# Fitting a nanobody to a Vibrio protein surface

The target, a putative phage regulatory protein from Vibrio, poses a problem of mixed chemistry. Its helices present charged and aromatic side chains close together, so a binder must cover greasy surface without stranding the charges beside it.

Target: MTCINKTRKQLIQLIHVGKSRLGMDEDTYRTMLTNIIGVSSAKDATWQQLEQVVTHMATLGFKPARSRQYSPKSGTARSRVTDAIRALWIVMFKQGFIEDGSEYALRVWIERTCGISSAQWLKDESASKVLESLKQWHKRVMVQRLAKPALKAESYREVCRQFELTGGAL

Starting nanobody: EVQLQASGGGLVQPGGSLRLSCAASGIIVSEYPMSWYRQAPGKQREVVATIAPNGYTFYQDSVEGRFTISRDMAKNTVYLQMNSLKPEDTAVYFCNAVEEGPRLTDYWGQGTQVTVSS

Here is the predicted structure of the unmutated complex.
Amino acid sequence: MTCINKTRKQLIQLIHVGKSRLGMDEDTYRTMLTNIIGVSSAKDATWQQLEQVVTHMATLGFKPARSRQYSPKSGTARSRVTDAIRALWIVMFKQGFIEDGSEYALRVWIERTCGISSAQWLKDESASKVLESLKQWHKRVMVQRLAKPALKAESYREVCRQFELTGGAL
Amino acid sequence: EVQLQASGGGLVQPGGSLRLSCAASGIIVSEYPMSWYRQAPGKQREVVATIAPNGYTFYQDSVEGRFTISRDMAKNTVYLQMNSLKPEDTAVYFCNAVEEGPRLTDYWGQGTQVTVSS
């Protein structure tokens, strides 16, 4: 499970596509929503809840076109890590941890916190280190918002899981 | 109040070594990205080395293999070990800490002069 997610609007649209492709009538659909996330309309769900619904629909056979964070044709492994960095930056912006979600602000963050230029961080080793540094910052701010300092000892994946379960969207 | 006290600069011959120290107060050095910057006369300040909170280190290409950034938790101090010094390493060196939040806040120490000359 990853904290790098589509926008809320994109998730709602994907769920509606999934409803149609799975052939769900309205009663079945609303029962599914109520059982999984406790609400009968996707517009009342948090980001985390919307992802839970998409994951469930995937278990029923729905394969959303945007289940991956990047296209298989996006290029090299370095391109995939760079895409993951950009996606996580946007996630943190939408979660309210970052004021400016722009590419420029990301490059400033990398330069100030990792001490490398944008050209240098495109190298395979540097990009991986940048991603891990961003994940560690993301973990710290999620632990702070959850007010659960014991989570500092847990993995990033576990902290993401806890954050998603609590509806950590603002 | 965050304070960063840089020291250890001096005059050395080419090929020599120096160790810079940045004693911090008001922060714990393992909780912030910590960097060394340098500024040569007439040039813009540039980052030389960084140690992230997770311990990962990053270096400017021109110093990689010659400089080592490290930290001592007991002394709350960050170091820059500079070996095989060259005249182009001549600059004022500054210690920096970054506080991460919705906006980034930089804390700077005063500079320490490093001069590499015969």

Structures and outcomes here are computed rather than measured, and may be mistaken. Numbering is sequential along each chain, with no antibody scheme. Each mutant is made from, and compared with, the working design: the best nanobody so far.

## The CDR2 edge

Problem: Rank N54D against the starting design. Which binds more strongly?

Solution: The starting design, by a wide predicted margin. Binder N54 rests on target Q136, whereas the mutant yields no reliable pose. Aspartate keeps the shape but adds a negative charge, which may sit badly near target E132.

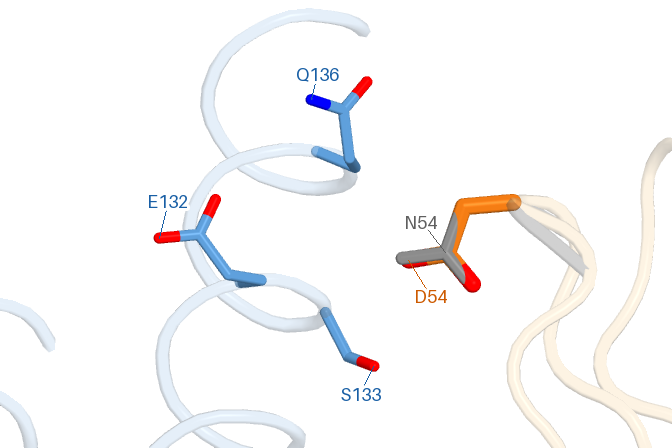
N54D, laid onto the starting pose near target E132, S133 and Q136, with the old side chain gray, the new one orange and target residues blue. These views use one predicted model apiece and draw its polar contacts as dashes; a bond that most other predictions lack is treated as absent in the text.

Problem: Would Y59D strengthen the grip?

Solution: No, predicted binding stays roughly where it is. Binder Y59 only grazes target Q120. The aspartate makes a backbone hydrogen bond to it, and binder Q60 gains one to the backbone of target G115. These peripheral bonds seem to add little, and the working design is unchanged.

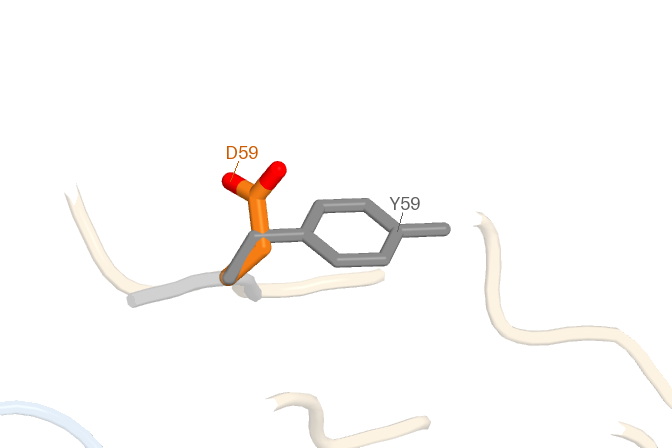
Y59D, with no target residue close enough to be drawn.

## CDR3 and its neighbouring loops

Problem: How does Y56F/L104I alter the interaction?

Solution: It is predicted to diminish it. Binder Y56 lies against target K129 and E132, and binder L104 against target W109 and R112. The mutant drops a hydroxyl at one site and moves a branch point at the other. With no dependable pose, neither change can be singled out.

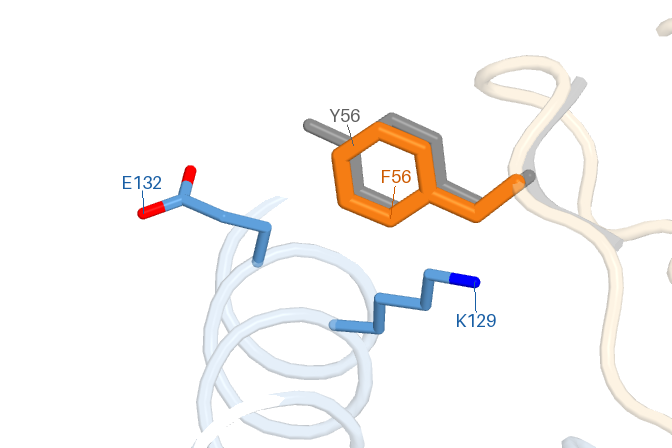
Y56F beside target K129 and E132.

Problem: Is L104Q/D106V likely to hurt the interaction?

Solution: Yes, the model expects it to. Glutamine puts a polar amide where leucine covers target W109 and R112, while valine cannot keep binder D106's salt bridge to that arginine. Either loss could matter, but the mutant's placement is too uncertain to tell.

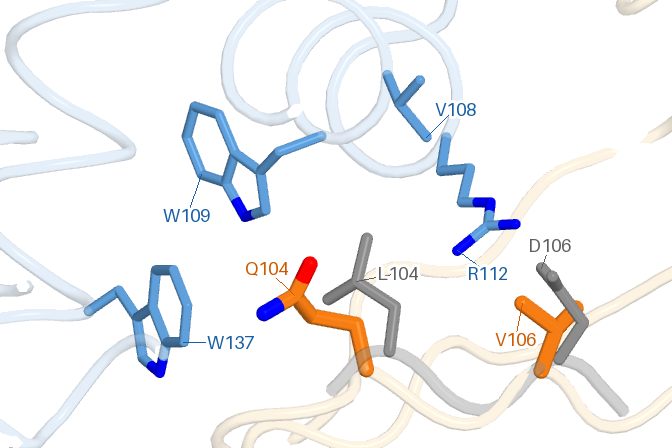
L104Q/D106V with target V108, W109, R112 and W137.

Problem: Claim: P33L/G101A binds better than the working design. Agree or disagree?

Solution: Disagree; it is predicted to bind far worse. Binder P33, in CDR1, sits on target T113, and binder G101 brushes target F97 and W137. Both substitutions add bulk and change backbone flexibility, possibly disturbing the loops. No trustworthy pose emerges to separate their effects.

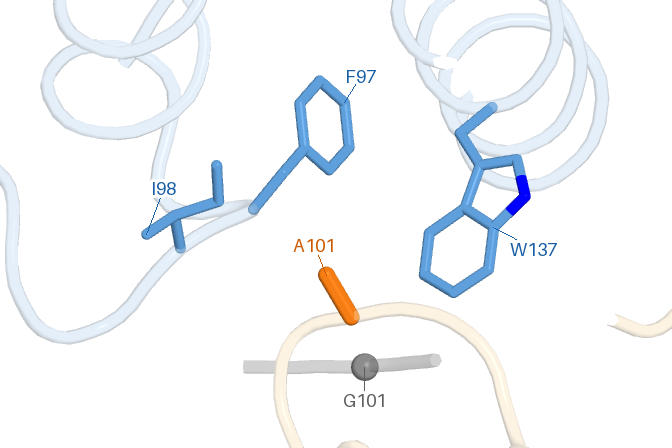
G101A near target F97, I98 and W137.

Problem: Which binds more strongly, E100K/L104D or the working design?

Solution: The working design is predicted to be stronger. Binder E100 forms a salt bridge with target R140, hydrogen-bonds to target W109 and lies on target T113 and W137. Lysine reverses its charge, while aspartate at 104 brings charge to a hydrophobic contact. Both are plausible liabilities, though the mutant has no convincing pose.

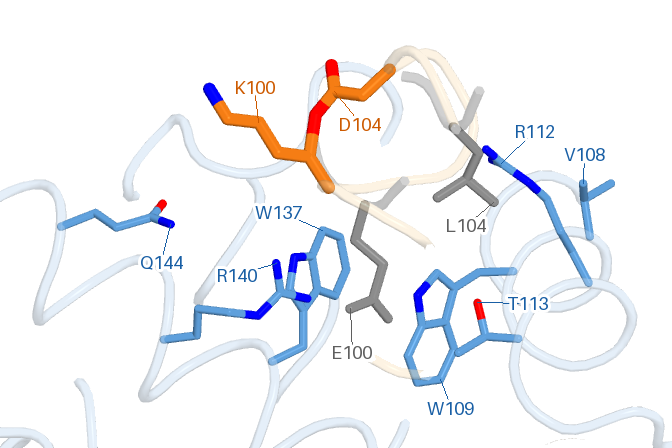
E100K/L104D among target V108, W109, R112, T113, W137, R140 and Q144.

## Around target R140

Problem: Would P53R/E100Q tighten the grip?

Solution: No, computed binding is about the same, so neither substitution is kept. Binder Q100 still lies on target T113 and W137, but trades the R140 salt bridge for a hydrogen bond and loses the bond to target W109. Binder R53 presses on target R140, which proline only skims, bringing like charges together. The salt bridge thus looks dispensable in this pairing, perhaps because added packing compensates.

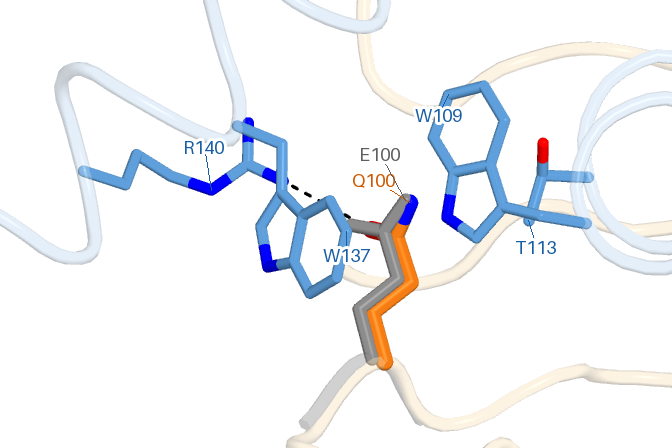
E100Q with target W109, T113, W137 and R140.

Problem: What does P53I/G101N do to the interaction?

Solution: It is predicted to enhance it, and both substitutions enter the working design. Binder I53 scarcely meets target R140, much like proline, and N101 has no steady partner in place of glycine's light contacts.

The shifts lie elsewhere. Binder L104 gains packing on target V108 and a backbone hydrogen bond to target R112, and binder Y59 gains a backbone bond to target Q120. Binder V98 and E100 leave target T113, and E100 loses its bond to target W109. The loops may be settling differently, but neither substitution can be credited alone.

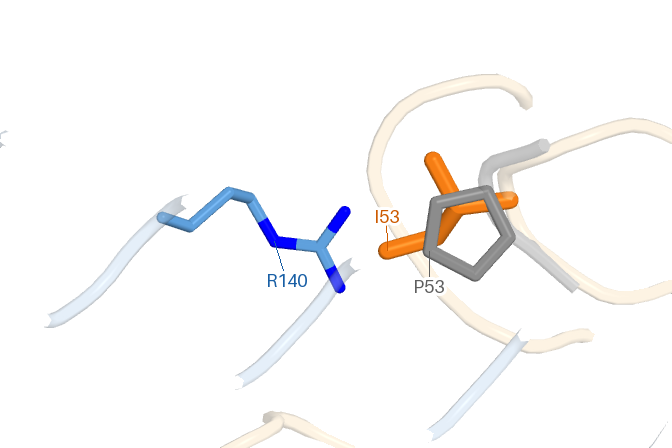
P53I beside target R140.

## The central patch and its flanks

Problem: Is A52T likely to harm the interaction?

Solution: No, it is expected to help, and it is carried forward. Binder A52 just reaches target S133; threonine also lightly touches target T113 and C114. Binder F58 gains contact with target S126, while binder Y59 loses its backbone bond to target Q120. A slightly larger side chain may fill spare room, though such faint contacts explain little.

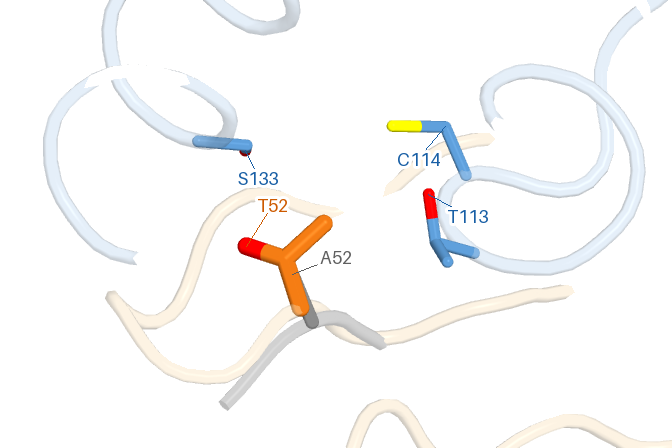
A52T among target T113, C114 and S133.

Problem: Claim: F58W is the better binder. Agree or disagree?

Solution: Disagree; predicted binding is far worse. Binder F58 nestles among target C114, I116, S126 and K129. The mutant cannot be placed reliably, suggesting that the larger indole overfills a space suited to a phenyl ring.

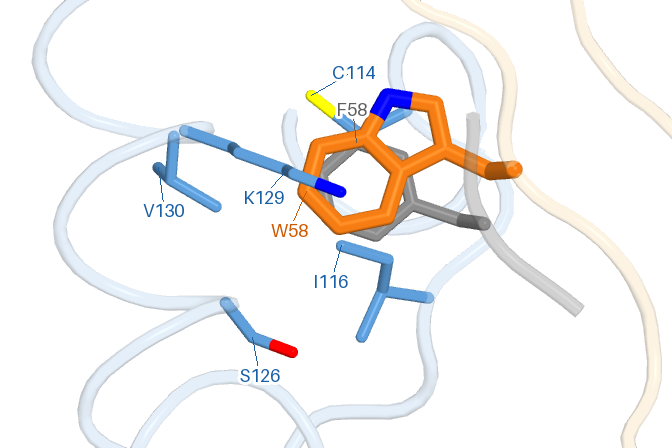
F58W with target C114, I116, S126, K129 and V130.

Problem: Rank L104I, now on its own, against the working design.

Solution: The working design is predicted to bind far more strongly. Isoleucine still meets target W109 and R112, but loses leucine's packing on target V108 and its backbone bond to R112. Other CDR3 contacts shift too, with binder N101 reaching target V141 and Q144. As these side chains are isomers, shape probably matters: branching next to the backbone may unseat the loop.

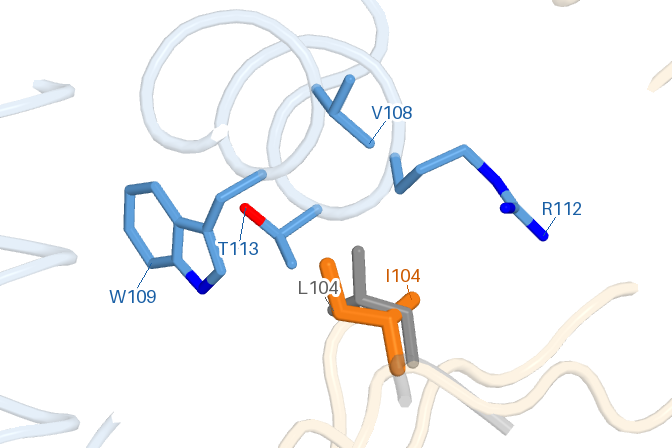
L104I against target V108, W109, R112 and T113.

Problem: Would Y56I strengthen the hold on the target?

Solution: Yes, it is predicted to, and it joins the working design. Isoleucine covers target K129 and E132 as tyrosine does, so neither ring nor hydroxyl seems necessary. Binder N54 gains a hydrogen bond to target R140 and binder V98 returns to target T113, although contacts with target S126, W137 and E99 drop away. The compact side chain may let CDR2 seat better.

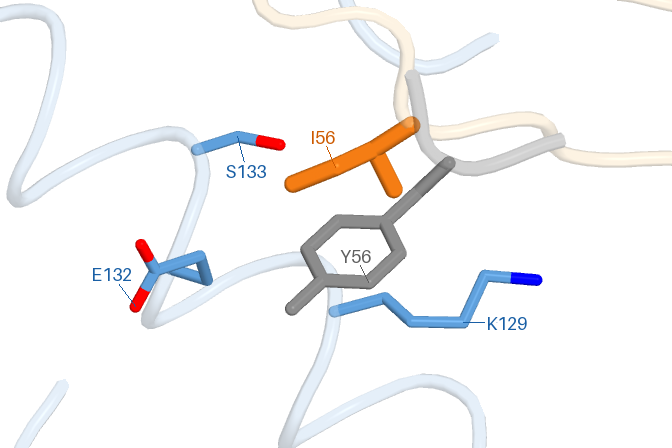
Y56I beside target K129, E132 and S133.

Problem: How does T50A/T52I change the interaction?

Solution: The prediction is a large loss. Binder T50 rests on target C114, and binder T52 skims target T113 and S133. Alanine may leave a gap and isoleucine may crowd its neighbours, but without a credible pose the cause stays open.

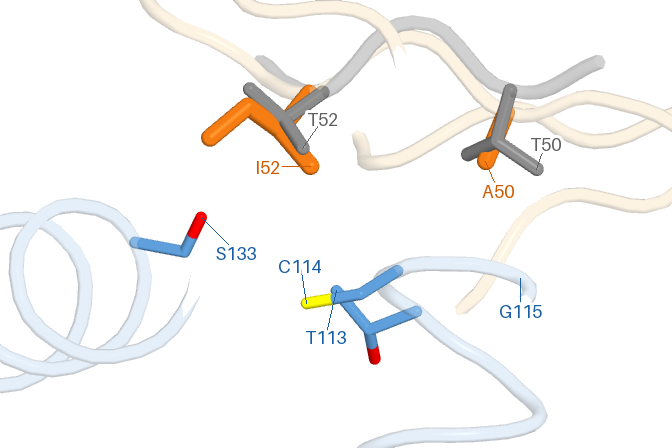
T50A/T52I near target T113, C114, G115 and S133.

## The CDR3 tip and base

Problem: Is P102H likely to hurt binding?

Solution: No, the predicted interaction stays about the same, and proline is retained. Binder P102 lies on target W137; histidine instead leans on target E99 and hydrogen-bonds to it. The loop tip appears to swap one partner for another of similar worth.

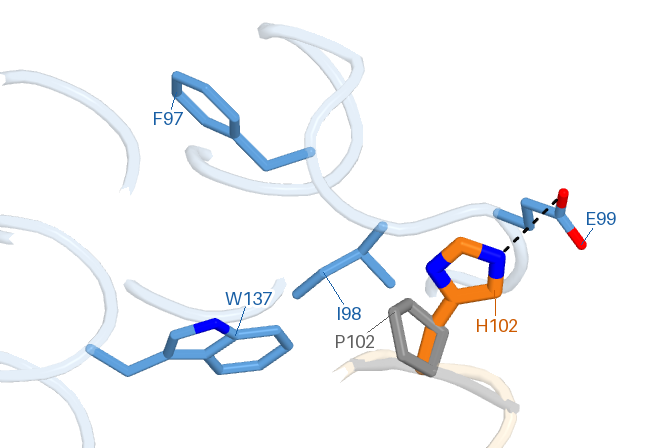
P102H near target F97, I98, E99 and W137.

Problem: Claim: V98Q improves on the working design. Agree or disagree?

Solution: Disagree; it is modelled as far weaker. Binder V98 simply sits on target T113. Glutamine adds hydrogen bonds to T113 and the backbone of target R112, but binder P33 loses T113, and binder L104 loses target W109 and R112. The longer, polar side chain seems to displace packing worth more than its new bonds.

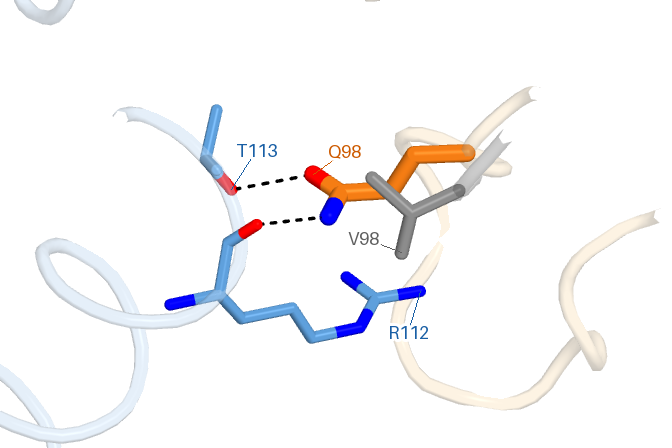
V98Q against target R112 and T113.

## CDR2 along the target helix

Problem: Which binds more strongly, I56E or the working design?

Solution: The working design, according to the prediction. Glutamate keeps contact with target K129 but forms no salt bridge, and it loses isoleucine's packing on target E132, perhaps through charge repulsion. Binder N54 also switches its hydrogen bond from target R140 to S133.

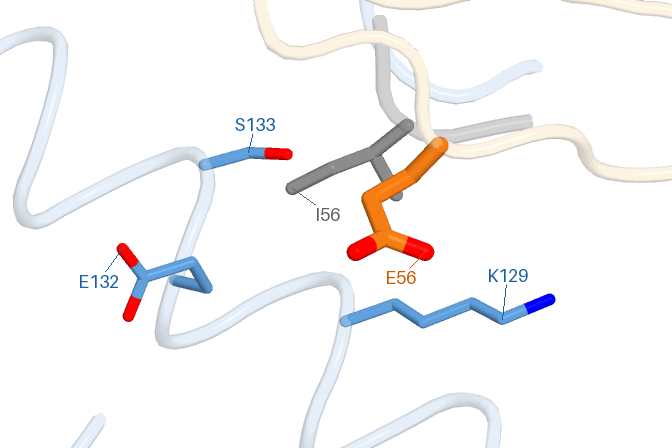
I56E with target K129, E132 and S133.

Problem: Would I53L/I56L strengthen the grip?

Solution: No, it is predicted to weaken it. The leucines keep the isoleucines' partners, target R140 for position 53 and target K129 and E132 for 56, while binder V98 loses target T113. Branching may matter at either site, but the contacts offer little explanation.

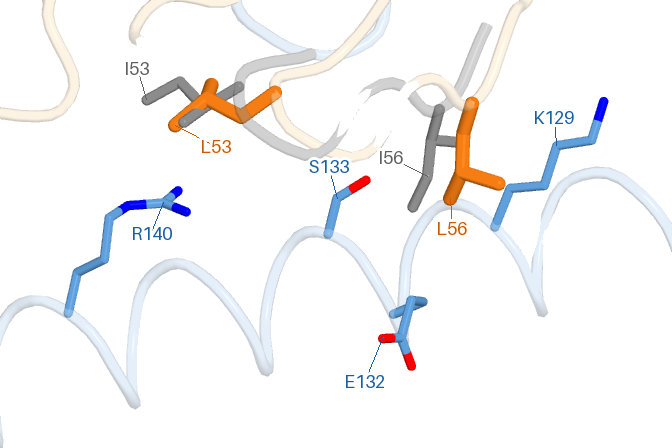
I53L/I56L along target K129, E132, S133 and R140.

Problem: How does I53T/T57S alter the interaction?

Solution: It is predicted to diminish it greatly. Binder T53 keeps the packing on target R140 and adds a hydrogen bond, while binder S57 preserves the backbone bond to target K129. However, binder N54 loses its bond to R140, and binder V98 leaves target T113. Threonine may compete for the arginine, or serine may loosen the strand; the pair cannot be disentangled.

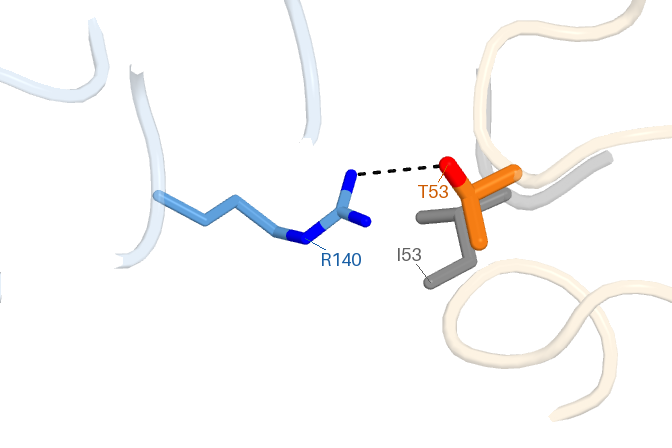
I53T beside target R140.

## What this surface asks of a binder

The best design carries A52T/P53I/Y56I/G101N. It is predicted to bind far better than the start, with a confidently modelled interface.

Final nanobody: EVQLQASGGGLVQPGGSLRLSCAASGIIVSEYPMSWYRQAPGKQREVVATITINGITFYQDSVEGRFTISRDMAKNTVYLQMNSLKPEDTAVYFCNAVEENPRLTDYWGQGTQVTVSS

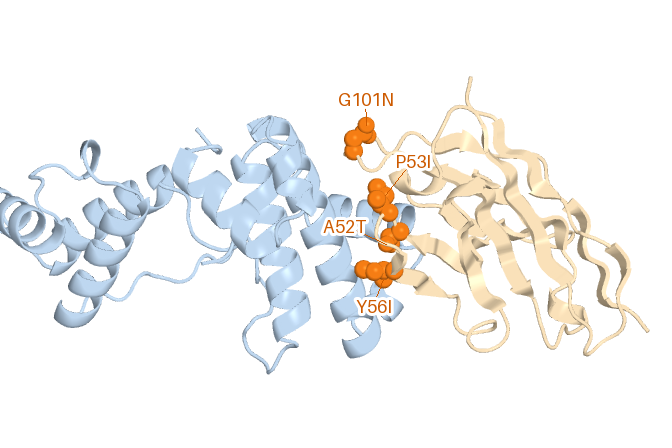
The whole final complex, target pale blue and binder pale orange, with side chains that differ from the start as orange spheres.

The predictions favor closely fitted packing at the centre: phenylalanine at binder 58 against target C114, I116, K129 and V130, leucine at 104 on target V108, W109 and R112, and valine at 98 on target T113. Binder P33 and T50 add contacts that were altered only in double mutants.

Along CDR2, they favor threonine at 52, neutral asparagine at 54 and isoleucine at 56, with isoleucine at 53 supported only in combinations. Binder D61, E100 and D106 pair with target K123, R140 and R112, though none of these bridges is shown to be essential. Binder 59 and 102 tolerate the replacements tried.

The predictions argue against acids at binder 54 or 56 near target E132, a larger ring at 58, isoleucine at 104, and new hydrogen bonds that come at the cost of central packing.